User: The target is a ferredoxin from a Flavobacteriaceae bacterium.

Target sequence: MKSNELDISLKIVDRKGNVHIVDAPIDMGLNLMDIVRMYDLAPDGTIGVCGGIAMCASCQCYILSSHKLLDKSDEEEAMLGDVIEVKRNSRLACQIQINSELEGLAIELAPAELD

Starting minibinder: QSRESRIREAIYILMRFIRWIRRRKKKNGKIPEKHVVSIFRRLAYRLGLSPEEAERFLELLRKYLAEQ

Backbone model:
Amino acid sequence: MKSNELDISLKIVDRKGNVHIVDAPIDMGLNLMDIVRMYDLAPDGTIGVCGGIAMCASCQCYILSSHKLLDKSDEEEAMLGDVIEVKRNSRLACQIQINSELEGLAIELAPAELD
Amino acid sequence: QSRESRIREAIYILMRFIRWIRRRKKKNGKIPEKHVVSIFRRLAYRLGLSPEEAERFLELLRKYLAEQ
């Protein structure tokens, strides 16, 4: 079994505009927020404040590629309805599960919630 | 699926997690330990490990991370 068949490559634009190409394993129950935190792409305390339960928008990101994602849950829709800088392509990173269909997914981290 | 087969599969996946963490450590120099521990515990639970088994693997994880 080839080890790299279980990893995908992601493109993440951080809040400073720097581009990061990172690998993510698809079989460990990780979400996109886990990847951002593991690679230290946002300062501690500014992402995933609620631990990924969609109770805050601190993990908002913008989907830059054309991948098909699962529909937003009601909780995600409600949370996105209350944030600043929301866009048509806004998602909460904690709600995006890493799987093989997301090879090459490109996202941009939204600004930190200041309000 | 036997318990032994499930445990071997769990160990395989956990070892892959540790290797991924070490590749990240090599690239960035520091490990965000609290995030690593949080994800590890979630993964161990998902894989069906008992709390005692999870804590034993966590101690090994910390040891491996400290060696780098």

Expert: All the structures and outcomes here are model predictions, not laboratory measurements.

User: What does Ile39Phe/Arg42Phe do to the binder?

Expert: It is predicted to impair binding. In the starting binder's second helix, Ile39 rests against the target's Asp34 while Arg42 forms a salt bridge with it. With phenylalanines there, the model cannot place the binder reliably. Lost charge or added bulk could be responsible.

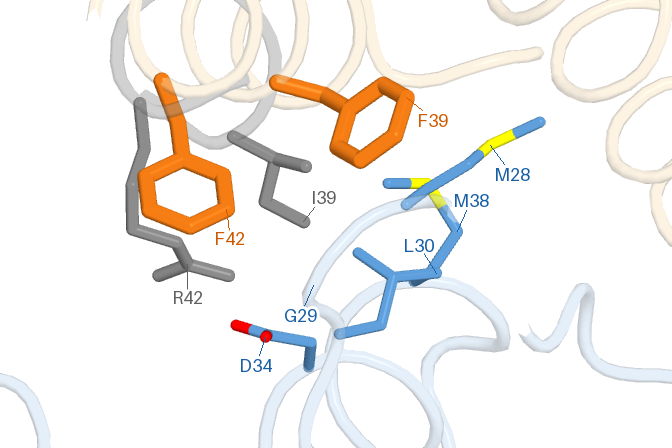
Ile39Phe/Arg42Phe overlaid on the earlier pose near target Asp34 and Met38, with old side chains gray, new ones orange and target residues blue. Throughout, dashed lines are the polar contacts of just the one model drawn; some don't hold up in repeat predictions, and the text doesn't count them.

User: And Arg16Met/Arg42Glu?

Expert: This variant underperforms in silico, with no dependable pose. It removes the salt bridges from first-helix Arg16 to target Asp27 and from Arg42 to target Asp34. Glutamate might also repel Asp34, but the swaps' effects cannot be separated.

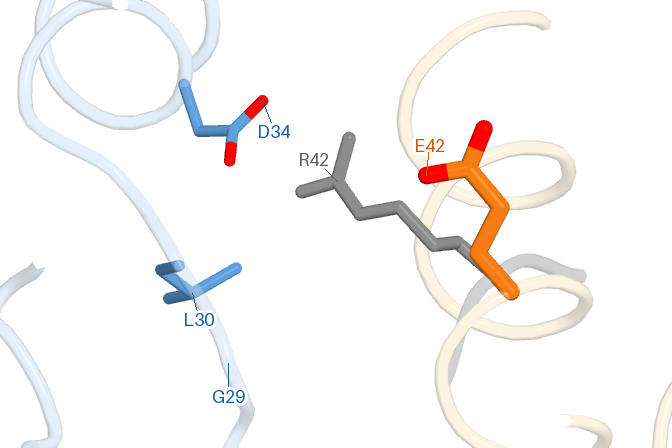
Arg42Glu overlaid on the earlier pose, beside target Gly29, Leu30 and Asp34.

User: How does His35Lys/Arg46Thr fare?

Expert: Predicted binding is about the same, so the start remains the running best. In the second helix, His35 only grazes target Arg37 and Asp44, whereas Lys35 makes salt bridges with target Asp40 and Asp44. Thr46 gives up a faint contact with target Gly29. The new charge pairs bring no evident net benefit.

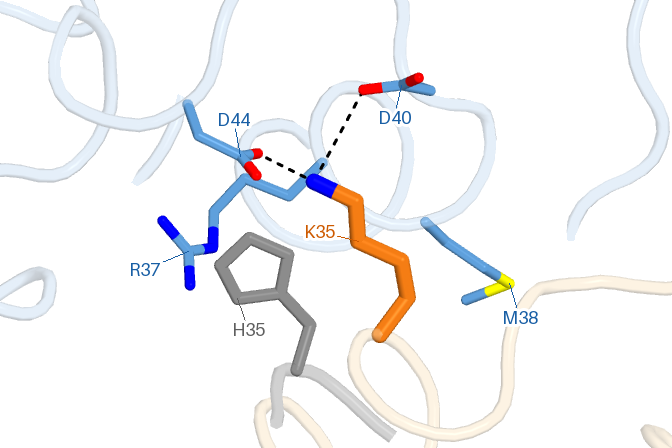
His35Lys among target Arg37, Met38, Asp40 and Asp44.

User: What about Pro32Asp?

Expert: It is more likely to bind, by the model, and becomes the running best. Pro32, in the binder's loop, hardly reaches target Met38. Asp32 forms a backbone-to-backbone hydrogen bond with it, despite lying against the like-charged target Asp40. Replacing proline frees the backbone and supplies an amide hydrogen, which may explain the gain. Binder Arg24 and Lys34 also gain salt bridges with target Asp7 and Asp44, respectively.

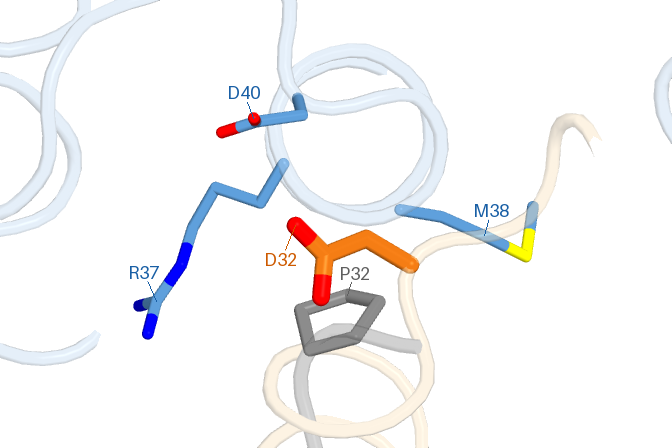
Pro32Asp beside target Arg37, Met38 and Asp40.

User: What happens with Arg16Gln?

Expert: Predicted binding is greatly impaired. Arg16 hydrogen-bonds to the backbone of target Ile26 and Asp27 and lies against Met28. The shorter, neutral glutamine merely rests on Asp27, and binder Phe17 and Trp20 lose contacts too. Arginine's reach and hydrogen-bond donors probably hold the first helix in place.

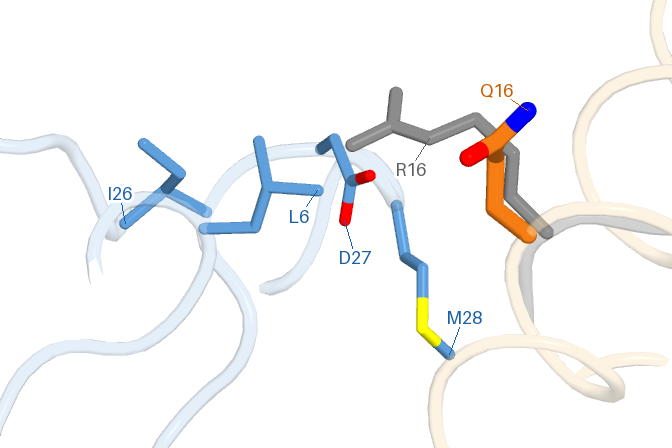
Arg16Gln near target Ile26, Asp27 and Met28.

User: And Asp32Lys?

Expert: It performs about the same in silico, so Asp32 stays. Lysine trades the backbone bond to target Met38 for a salt bridge with target Asp40. Charge at this loop position seems to matter little, or the gain and loss may cancel.

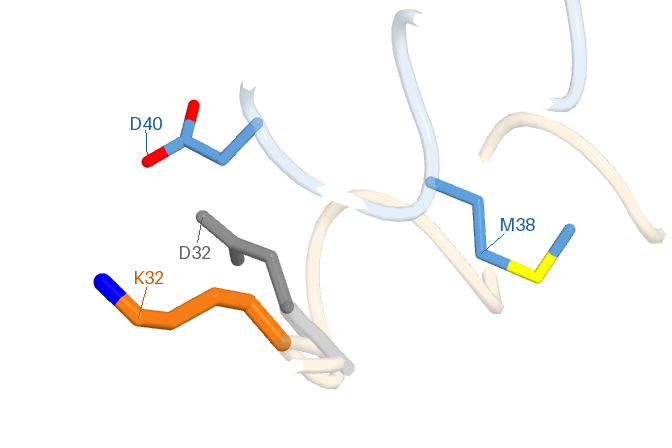
Asp32Lys with target Met38 and Asp40.

User: What comes of Phe17Asp/Arg23Leu?

Expert: The variant is far less likely to bind, by the model, and its placement is uncertain. In the first helix, Phe17 covers target Met28 and Leu30, while Arg23 pairs with target Asp7. Putting a charge against that hydrophobic patch is plausibly costly, though both swaps may contribute.

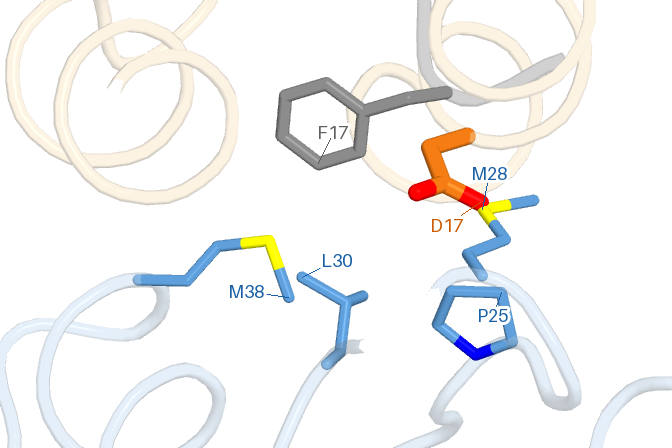
Phe17Asp overlaid on the earlier pose, near target Met28, Leu30 and Met38.

User: How about Asp32Glu?

Expert: The prediction is essentially unchanged, and the swap is not kept. The longer glutamate loses the backbone bond and only brushes target Met38, while binder His35 gains a hydrogen bond to target Asp40. That backbone bond therefore looks dispensable, and removing proline may be what counts.

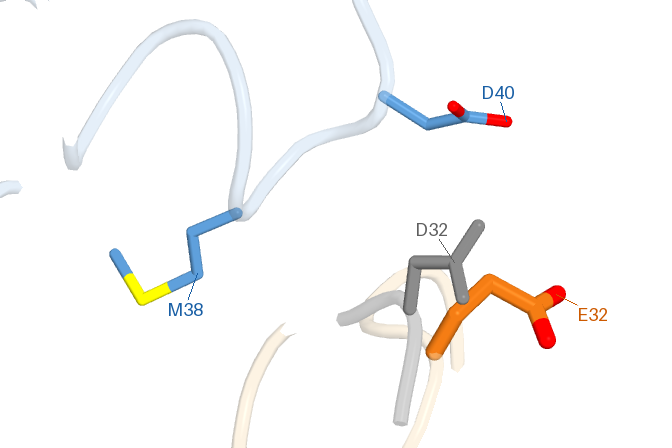
Asp32Glu next to target Met38 and Asp40.

User: And Arg23Asn?

Expert: It comes out about level in silico, so Arg23 stays. Asparagine loses the salt bridge to target Asp7 and makes no lasting contact, suggesting that this bridge contributes little.

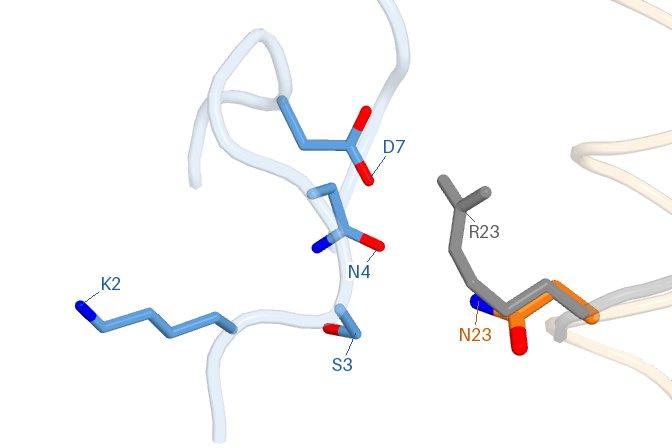
Arg23Asn near target Lys2, Ser3, Asn4 and Asp7.

User: How does Phe17Val/Asp32Arg turn out?

Expert: It underperforms badly in silico, and the model finds no reliable pose. Valine is hydrophobic but probably too small to cover target Met28 and Leu30 as Phe17 does. Since binder position 32 tolerates lysine beside target Asp40, losing the ring is the likelier cause, although neither swap is tested alone.

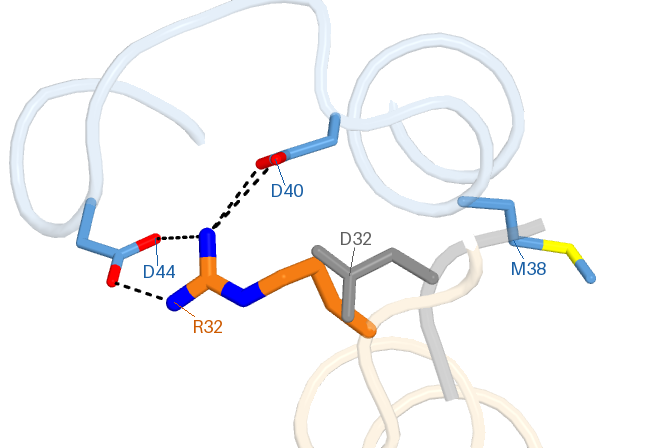
Asp32Arg near target Met38, Asp40 and Asp44.

User: What does His35Trp do?

Expert: The model rates it less likely to bind. In the running best, His35 hydrogen-bonds to target Asp44 and the backbone of Arg37. Tryptophan instead spreads across target Met33, Asp34, Arg37 and Met38, while binder Phe17 loses touch with target Leu30. The added packing apparently fails to repay the lost bonds and rearranged contacts.

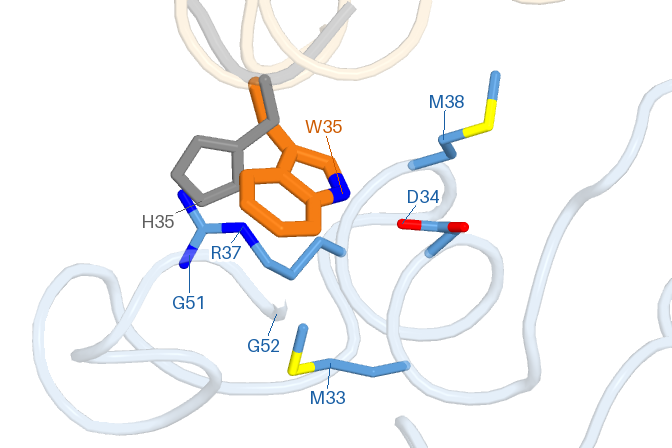
His35Trp, with the old binder overlaid on the new pose, near target Met33, Asp34, Arg37 and Met38.

User: And Ile13Phe/Arg23Glu?

Expert: This pair is predicted to impair binding. Ile13, in the first helix, sits against target Met28, which the bulkier phenylalanine only skims. Glu23 gives up the salt bridge to target Asp7 and touches target Met1 instead. Because asparagine is tolerated at 23, poorer packing at 13 or repulsion from Asp7 seems a better explanation than the missing bridge alone.

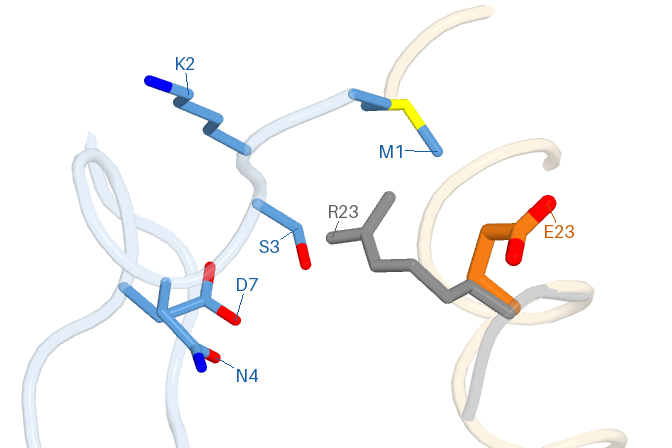
Arg23Glu near target Met1, Asn4 and Asp7.

User: What about Ile31Leu?

Expert: It outperforms the running best in silico and is carried forward alongside Asp32. Either side chain at this loop position lies against target Met38 and Tyr39. Elsewhere, binder Val36 gains contact with target Met38, while Trp20 and Arg42 lose contacts with target Asp23 and Gly29, respectively. Leucine's different branching may let the loop settle better, but the contacts do not clearly explain the gain.

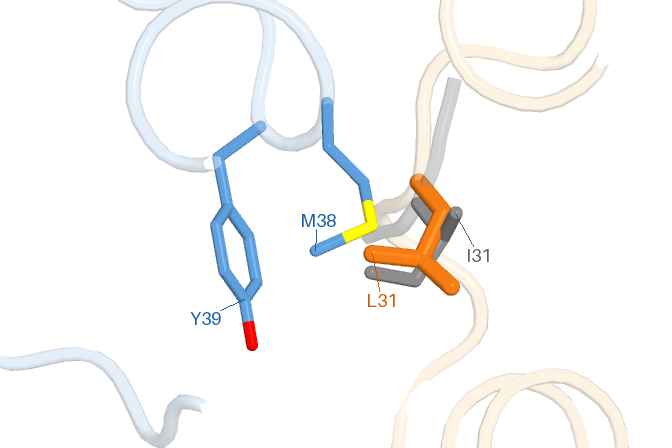
Ile31Leu against target Met38 and Tyr39.

User: What happens with Arg16Trp/Ile21Phe?

Expert: Binding becomes far less likely, by the model, and no trustworthy pose emerges. Binder Arg16 now hydrogen-bonds to the backbone of target Asn4, Ile26 and Asp27, a network that tryptophan's single side-chain donor could hardly reproduce. Ile21, also in the first helix, only grazes target Met38, and a ring there might crowd its neighbours. The result fits a need for arginine at 16, without isolating it.

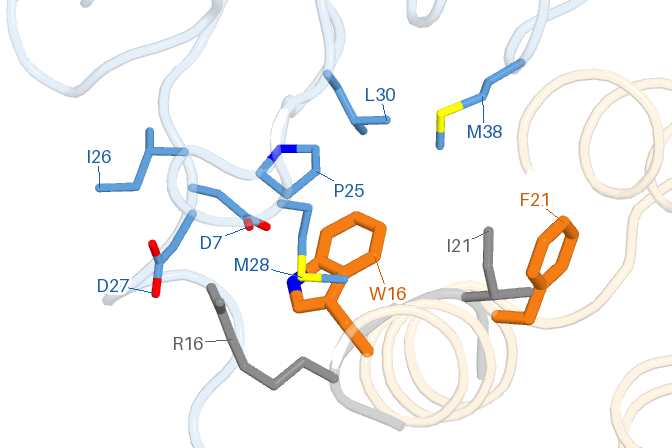
Arg16Trp/Ile21Phe near target Ile26, Asp27, Met28 and Met38.

User: How about Asp32Tyr/Arg42Lys?

Expert: The variant falls far behind in silico, although the main local contacts survive. Tyr32 keeps the backbone bond to target Met38 and rests on Asp40 and Asp44, and Lys42 keeps the salt bridge to target Asp34. Farther away, binder Arg16, Phe17 and Leu43 lose contacts with target Ile26, Leu30 and Gly29, respectively. A looser fit along that target loop may be the cause, and either swap could produce it.

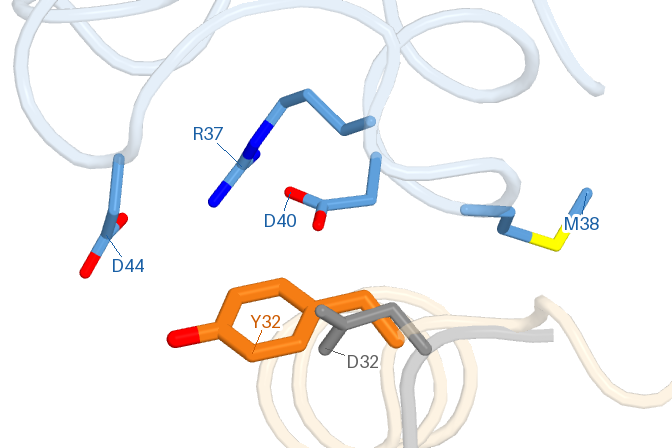
Asp32Tyr beside target Met38, Asp40 and Asp44.

User: And Phe17Trp?

Expert: It is predicted to impair binding severely. Tryptophan still covers target Met28 and Leu30 and also reaches Met38. However, binder Ile13 comes off target Met28, and Arg16 loses its bond to the backbone of target Ile26. The larger ring may wedge the first helix away, so touching more of the target need not mean a better fit.

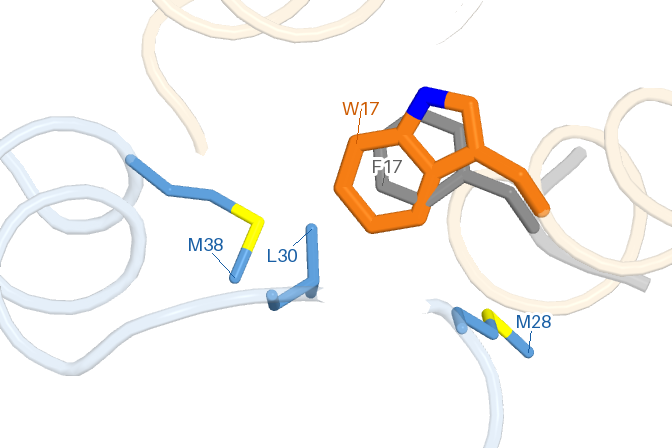
Phe17Trp among target Met28, Leu30 and Met38.

User: What does Trp20Phe/Arg46Lys do?

Expert: This variant is more likely to bind, by the model, and becomes the running best. In the first helix, Trp20 hydrogen-bonds to target Asp7 and touches Ala24, Pro25, Met38 and Tyr39. The smaller Phe20 lies along target Asp7, Asp23, Ala24 and Pro25. Lys46 drops arginine's bond to the backbone of target Gly29 and finds no stable partner. Meanwhile, binder Arg23 gains a salt bridge with target Asp7, and binder Asn28 meets target Val22. The smaller ring may seat the helix better, but neither swap can take the credit alone.

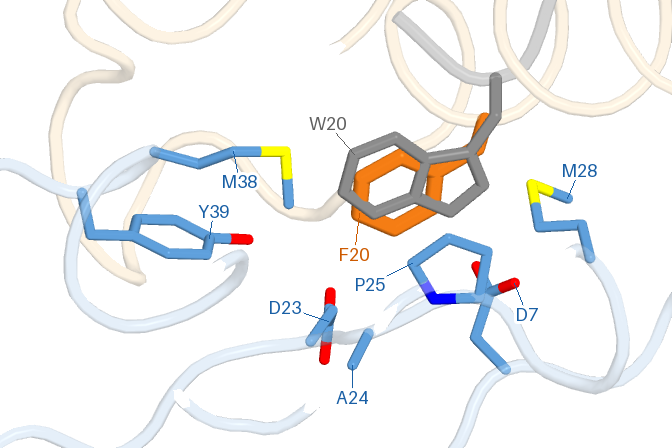
Trp20Phe near target Asp7, Asp23, Ala24 and Pro25.

User: Which design is best overall?

Expert: The one carrying Trp20Phe/Ile31Leu/Pro32Asp/Arg46Lys, which far outperforms the start in silico and has a confidently predicted interface.

Final sequence: QSRESRIREAIYILMRFIRFIRRRKKKNGKLDEKHVVSIFRRLAYKLGLSPEEAERFLELLRKYLAEQ

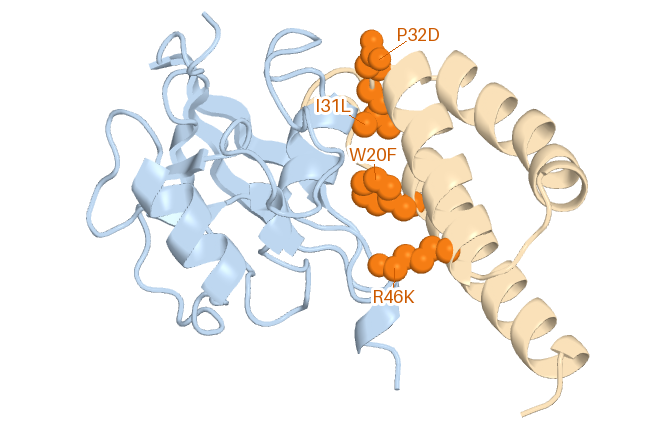
The whole final complex, with the target pale blue, the binder pale orange and side chains that differ from the start as orange spheres.

User: What does this target want from a binder?

Expert: The predictions favor a first helix fitted closely to the target's loop from Pro25 to Leu30. On the binder, that means arginine at 16 to bond with the target backbone, isoleucine at 13 against target Met28, and phenylalanine at 17 over Met28 and Leu30. Every variant replacing one of these does worse, though only Arg16Gln and Phe17Trp are tested alone. Phenylalanine at 20, beside target Pro25, is favored together with lysine at 46.

Around target Met38, the model prefers leucine at binder position 31 and something other than proline at 32, where aspartate, glutamate and lysine perform alike. In the second helix, it favors a polar residue at 35 near target Asp44, with Ile39 and Arg42 retained against target Asp34.

The predictions argue against extra aromatic bulk, since every variant that enlarges a side chain into a ring, or into a bigger ring, underperforms. They also give little reason to chase peripheral salt bridges on this acidic surface, where shape and backbone fit appear to matter more.